The target is a bacterial BrnT family toxin, with the sequence: METVFRWDQAKARSNLRRHGVTFEEAASVFRDTLSVTIGDPLHSAEEDRFVTIGRSSRNRTLVVVHLDIRDAIRIISARLAARRERREYEEGTP

The starting binder is a nanobody, numbered sequentially along its chain: DVQLVESGGGLVQPGGSLRLSCAASESSGIFYSMAWYRQGPGEQRELVAVITAVGMAEYADSVKGRFTISRDNAKNMVYLLMSNLRPEDTAVYYCNRPKREPWGQGTQVTVSS

Here is the predicted structure of the unmutated complex.
């Protein structure tokens, strides 16, 4: 079953320039079964915003900000996890 | 840690269907991959299906096309819809985070003619 990923191309170019992460690589994080997603699906003010921390296809730990829209994942930004975030991911996984 | 309670098992004829449920105690906004495992009589526990927090699923070859794992993060629920059941699907079914212990009581599924 294929998950659909969407993003704004201008945002993707800016993100690559700023953070060194393509949104294609960011999408690969969502296949990591050890990834952790943080968010509040009952948030009442705006669309539900989530943060997923996981391992990419390039074996890097990323922090991906995204929206969950019906049957798609819209990627907003992606960056390398900071040392503390990477440690927490590594320690919290089996 | 989150408390997990399996339910929905029962006795069913070959070819039948069941929907298992995994209810989690509230976990403040953190979502993990969740998996269903099963253990038949005299067998080792095996992975049946896994679903990521965003709903991407993978299945054991033995159940592909017959079982569907799903989740509802707003309700902290994970489900296993089992269709076209066979006697070899008879087992206690457990839900958990992948590779986590300890195991709960599970829910018994018995497929017999």
């Amino acid at each position: 079953m294929e998950t659909v990923f969407r993003w704004d191309q201008a945002k993707a170019r800016s993100n690559l320039r700023r953070h060194g992460v393509t949104f294609e690589e960011a999408a690969s994080v969502f296949r990591d079964t050890l990834s952790v997603t943080i968010g509040d699906p009952l948030h009442s003010a705006e669309e539900d915003r989530f943060v997923t921390i996981g391992r990419s296809s390039r074996n890097r730990t990323l922090v991906v900000v995204h929206l969950d829209i019906r049957d798609a994942i819209r990627i907003i930004s992606a960056r390398l996890a900071a040392r503390r975030e990477r440690r927490e991911y590594e320690e919290g996984t089996p | 840690d989150v408390q997990l309670v399996e339910s929905g098992g029962g006795l069913v004829q070959p070819g039948g269907s069941l929907r298992l449920s995994c209810a989690a105690s509230e976990s403040s906004g953190i979502f993990y991959s969740m998996a269903w495992y099963r253990q038949g009589p005299g067998e080792q526990r095996e992975l049946v299906a896994v679903i990521t927090a965003v709903g991407m699923a993978e299945y054991a070859d033995s159940v592909k096309g017959r079982f569907t794992i799903s989740r509802d993060n707003a309700k902290n629920m994970v489900y296993l819809l089992m269709s076209n059941l066979r006697p070899e699907d008879t087992a206690v079914y457990y839900c958990n985070r992948p590779k986590r212990e300890p195991w709960g009581q599970g829910t018994q599924v018995t497929v017999s003619s």

All structures and all effects of sequence changes described here come from computational prediction, and none has been measured.

The first design applies T52G/R97N, in CDR2 and CDR3, to the starting nanobody, which serves as the template until a design improves on it. The template has no reliable placement on the target, so neither residue has known partners. The design scores below it and is just as uncertainly placed, leaving no contacts to explain the drop.

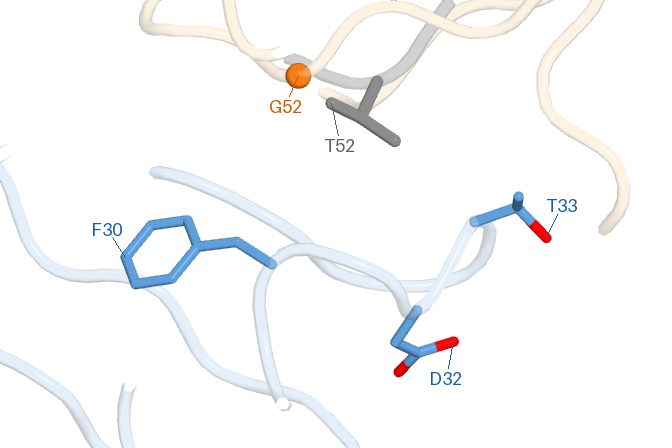
T52G near target F30, D32 and T33, with the old side chain in gray, the new one in orange and target residues in blue, as in all the close-ups. In every panel, a dashed line is a polar contact in that particular model; only those that persist from model to model count as bonds in the text.

G29T puts a branched side chain on a flexible CDR1 glycine that has no assignable contacts. The result is about level with the template, which is kept. The binding mode remains undefined.

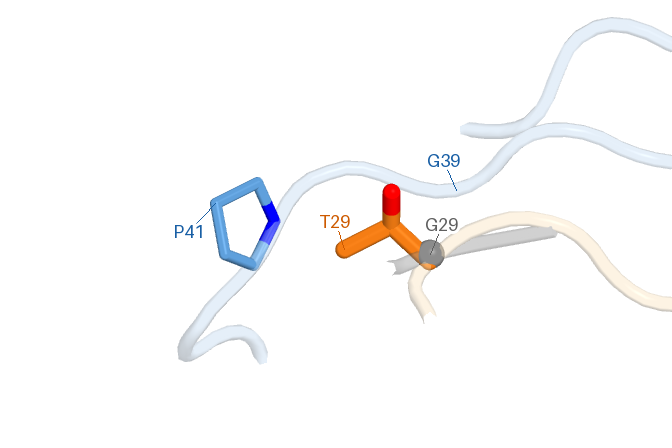
G29T, shown with target G39 and P41.

S33N exchanges a small hydroxyl for a longer amide further along CDR1, again with no established partner. This design also scores about the same as the template, and the amide does not settle the nanobody on the target.

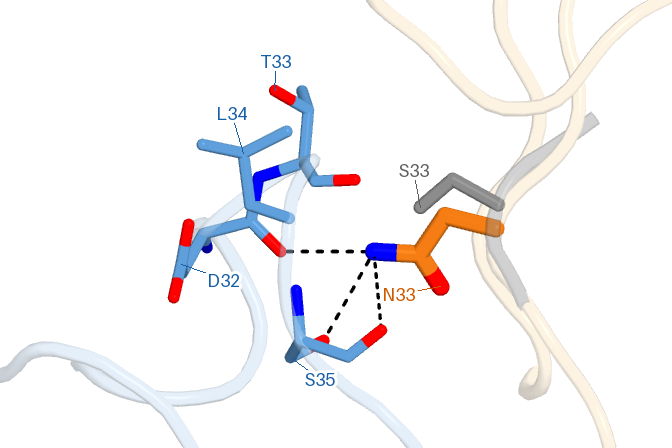
S33N beside target D32, T33, L34 and S35.

V50Y/V54A enlarges one CDR2 valine and trims another, neither with dependable contacts. The pair scores below the template. With the placement still unresolved, the loss cannot be traced to either substitution.

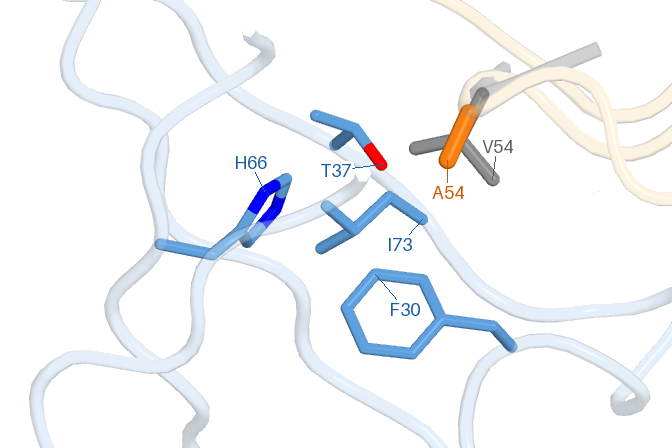
V54A, with target F30, T37, H66 and I73.

T52S keeps the hydroxyl of binder T52, whose partners are unknown, and removes its methyl group. It scores below the template, and no trustworthy interface appears. Like the earlier glycine, it hints that shrinking this residue is unhelpful.

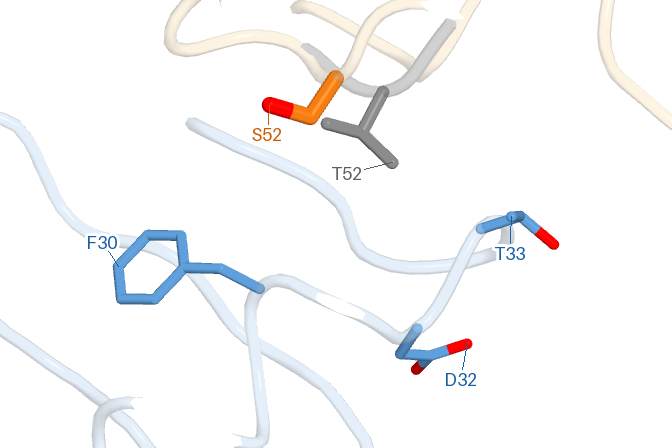
T52S next to target F30, D32 and T33.

S33Y brings a large aromatic ring to the CDR1 serine, still without defined contacts. This too comes in below the template. The ring may be too bulky, but the complex is too uncertain to show it.

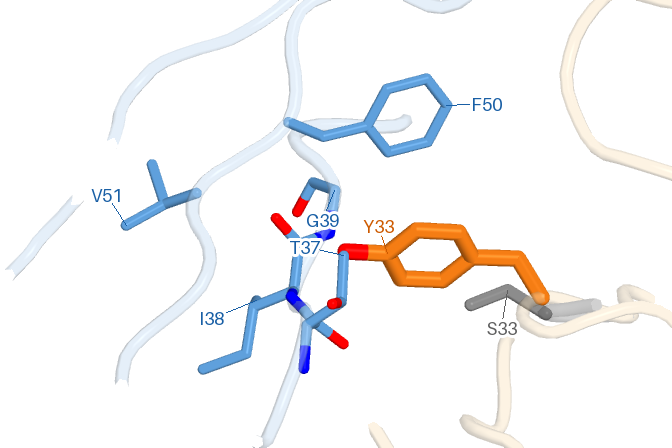
S33Y with target T37, I38, G39, F50 and V51, the old binder being laid onto the new pose.

T52N/M56A gives CDR2 an amide and shortens a nearby methionine, two positions with no settled partners so far. The design scores above the template and replaces it. The nanobody now takes a defined position: its N52 hydrogen-bonds to the backbone of target F30 and D32 and packs against target T33, while its A56 grazes target F30, R31 and T33. An amide can both donate and accept hydrogen bonds, which probably suits the backbone exposed where this target helix gives way to a loop. Removing the methionine may also make room, and the two effects cannot be separated.

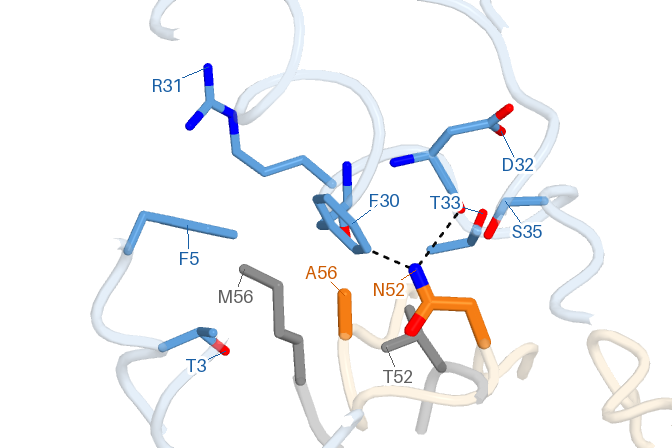
T52N/M56A among target T3, F5, F30, R31, D32, T33 and S35.

Next comes S33N/I51Y. In the new template, binder S33 hydrogen-bonds to the backbone of target T33 and S35, pairs its own backbone with S35 and rests on target L34. Binder I51 only brushes target T33. The design scores far below the template, and the defined binding mode is gone. Asparagine may not fit the serine's close quarters, or tyrosine may distort the base of CDR2. The earlier neutral result for S33N says little, since there was then no defined interface to lose.

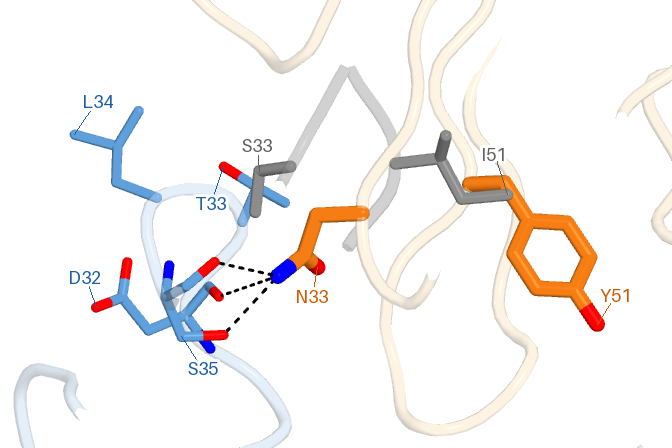
S33N/I51Y, with target D32, T33, L34 and S35.

A53N/R100P alters two residues in marginal contact, CDR2 A53 with target T37 and I69, and CDR3 R100 with target G92 and T93. It falls far below the template, and the nanobody can no longer be placed reliably. Such light contacts hardly account for this, though crowding at 53 or a proline-induced change in CDR3 shape could.

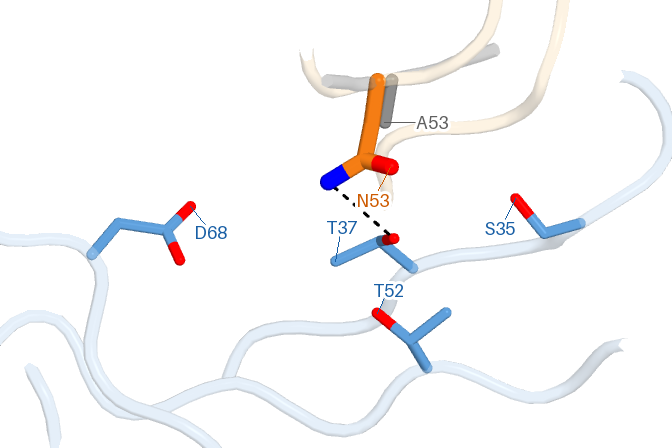
A53N near target S35, T37, T52 and D68.

K99F turns a CDR3 lysine that just reaches target L34 into an aromatic residue. On its own, it scores far below the template and leaves the binding mode uncertain. Although a hydrophobic ring might seem a good match for leucine, the position apparently prefers a flexible, charged side chain to a rigid, bulky one.

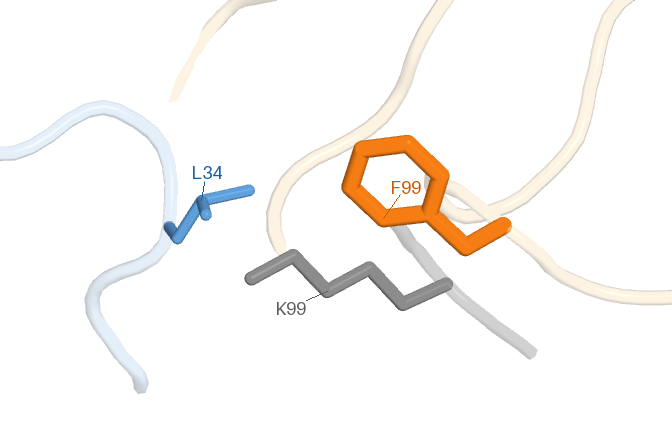
K99F and target L34.

G29R/V54H changes both CDR1 and CDR2. Binder G29 makes a backbone-to-backbone hydrogen bond with target G39, and binder V54 lies against target F30, I69 and I73. This design scores far above the template and takes its place. R29 preserves the backbone bond and adds packing on target G39 and P41. H54 packs against target F30, T37 and I73 and hydrogen-bonds to target D68, while binder A56 now sits firmly on target R31. Histidine plausibly suits a hydrophobic patch with an acidic rim, offering both a flat ring and a polar nitrogen. Both new residues add contacts, so neither can take the credit alone.

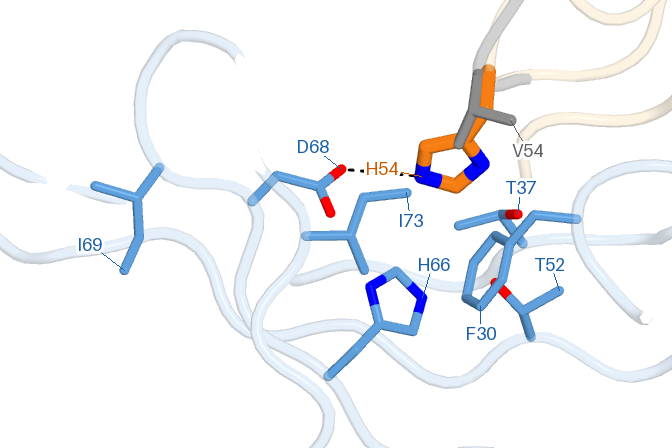
V54H surrounded by target F30, T37, T52, H66, D68, I69 and I73.

A53G removes a CDR2 methyl group that lightly touches target T37. The design scores far below the template, and the glycine keeps no steady contact. So small a contact is unlikely to be the whole explanation. Glycine may loosen the turn that presents binder N52 and H54.

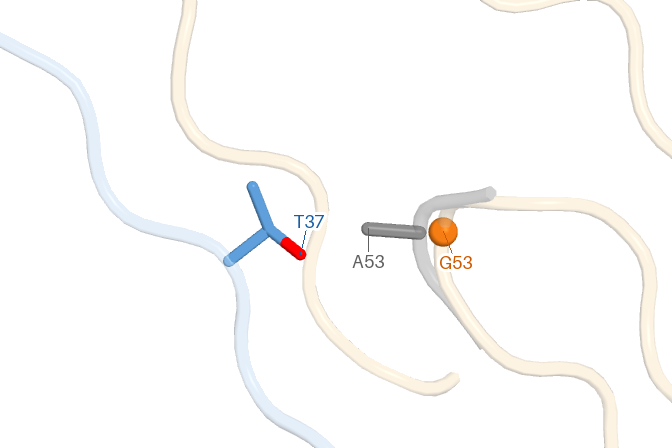
A53G opposite target T37.

I30L/Y32F makes two conservative substitutions in CDR1, where I30 packs on target I38 and Y32 on target V36. The pair lands far below the template. L30 still meets target I38, and F32 keeps target V36 and adds P94, so the contacts do not explain the drop. Isoleucine's preference for an extended backbone may matter, as may the tyrosine hydroxyl.

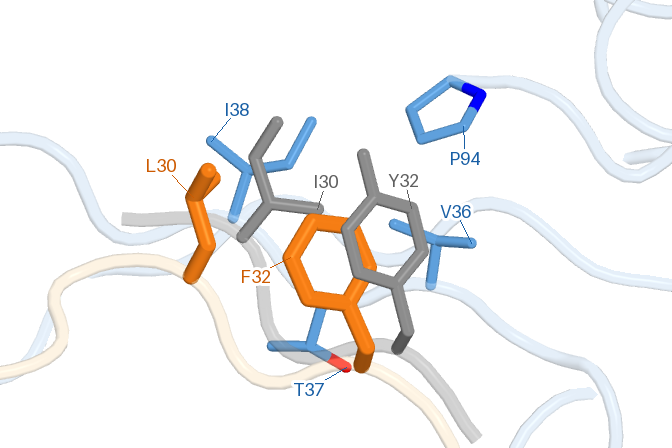
I30L/Y32F along target V36, T37 and I38, with P94.

S33P replaces the CDR1 serine that hydrogen-bonds to the backbone of target T33 and S35 and packs on target L34. It scores above the template and is carried forward. P33 retains only the packing on L34, and binder R29 stops packing on target G39. The gain despite fewer hydrogen bonds suggests that the compact ring holds CDR1 in a suitable shape while giving the leucine a nonpolar neighbor.

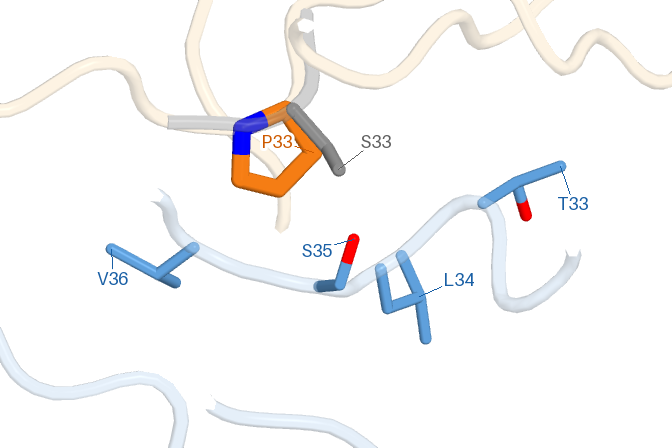
S33P beside target T33, L34, S35 and V36.

I30P/Y32S returns to the CDR1 residues that rest on target I38 and V36. The design scores below the template. P30 still packs on I38, but S32 has no lasting partner, and binder R29 loses its backbone bond to target G39. Serine is probably too short to cover the valine, and proline may bend the loop away from the target strand.

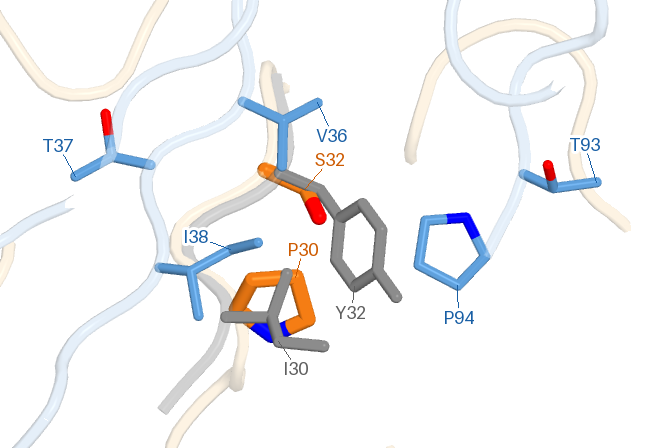
I30P/Y32S with target V36, T37, I38, T93 and P94.

In F31P/R97T, the original CDR1 F31 packs on target T37 and hydrogen-bonds with it backbone to backbone, while CDR3 R97 skims target P94. The result is far below the template. P31 keeps the backbone bond but shifts its packing to target I38, and T97 makes no steady contact. Binder R29 trades its bond with target G39 for a salt bridge to target D68, binder I30 leaves target I38, and binder K99 gains packing on target G92. CDR1 seems to slip along the strand, and the new contacts evidently do not compensate, although R97T may share the blame.

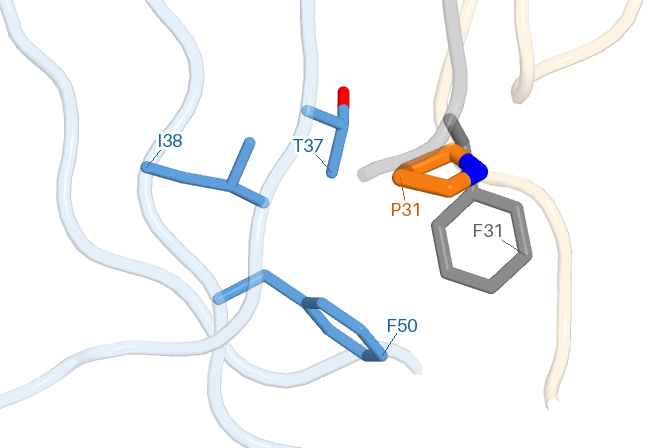
F31P near target T37, I38 and F50.

R29Y/I30M changes neighboring CDR1 residues: R29 bonds to the backbone of target G39 and packs on P41, and I30 covers target I38. This design scores far below the template. Neither new residue holds a steady contact, though binder K99 picks up target P94. This end of CDR1 appears to lift away, which suggests that size and hydrophobicity alone do not keep it on the strand.

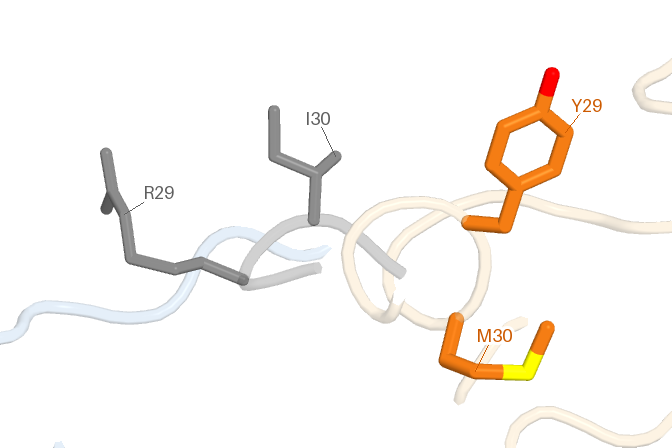
R29Y/I30M with the old binder laid onto the new pose, where no target residue is close enough to be drawn.

P33S/A56V restores serine in place of the proline on target L34 and enlarges the CDR2 alanine on target R31. It scores far below the template. S33 recovers its hydrogen bonds to the backbone of target T33 and S35, and V56 still packs on R31, but binder N52 loses a hydrogen bond to target S35. Reversing the proline's gain probably explains part of the drop, and the branched valine may add to it by displacing CDR2.

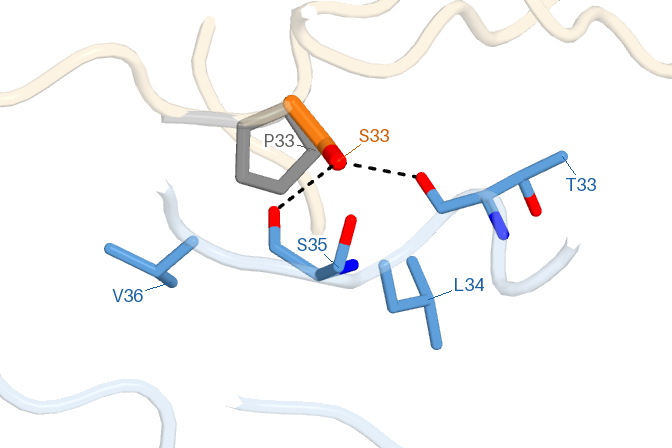
P33S alongside target T33, L34, S35 and V36.

R29S/P33H shortens the arginine that contacts target G39 and P41 and enlarges the proline on target L34. The design ends up far below the template. S29 keeps the backbone bond with G39 but no longer reaches P41. H33 packs on L34 and hydrogen-bonds to its backbone, while binder P98 loses its own contact with that leucine. The larger histidine may push CDR3 aside, and the lost P41 packing could also contribute.

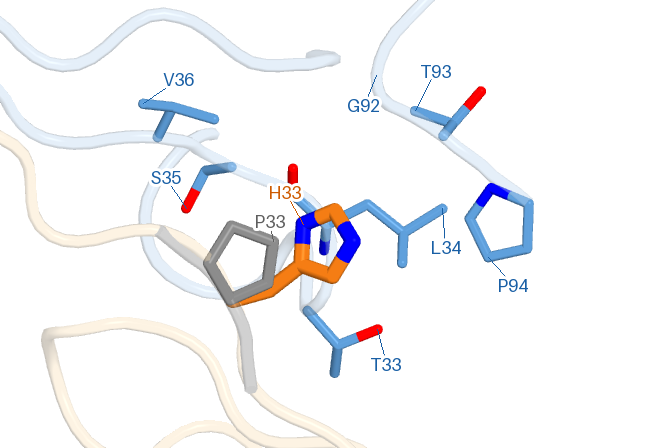
P33H with target T33, L34, S35, V36, G92, T93 and P94.

The best design overall is the template reached with S33P, which carries G29R/S33P/T52N/V54H/M56A. It scores far above the starting nanobody and has a confidently predicted interface. Its sequence is: DVQLVESGGGLVQPGGSLRLSCAASESSRIFYPMAWYRQGPGEQRELVAVINAHGAAEYADSVKGRFTISRDNAKNMVYLLMSNLRPEDTAVYYCNRPKREPWGQGTQVTVSS

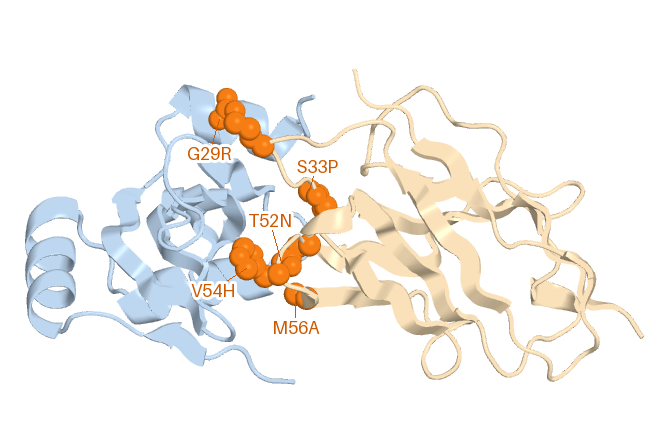
The whole final complex, with the target in pale blue, the binder in pale orange and side chains that differ from the start as orange spheres.

The predictions favor a binder that runs CDR1 along the target strand from V36 to G39. Binder R29 and F31 make backbone hydrogen bonds with target G39 and T37, and their side chains pack on P41 and T37. Branched I30 and aromatic Y32 cover target I38 and V36, and a compact, rigid proline at binder position 33 shares target L34 with CDR3 P98.

In CDR2, the favored residues are an amide at 52 to bond with target F30, D32 and S35, alanine at 53, a polar ring at 54 to span target F30, T37, I73 and D68, and a small side chain at 56 against target R31. Binder E58 packs on target T33, and CDR3 K99 hydrogen-bonds to the backbone of target E90.

The clearest things to avoid are glycine at binder position 53 and phenylalanine at 99, each costly by itself. Larger residues at 33 or 56 and replacements at 29 to 32 of the final design, even conservative ones, also look unfavorable, though mostly on the evidence of paired substitutions. Preserving loop shape and backbone pairing appears to matter more here than adding a hydrogen bond or salt bridge.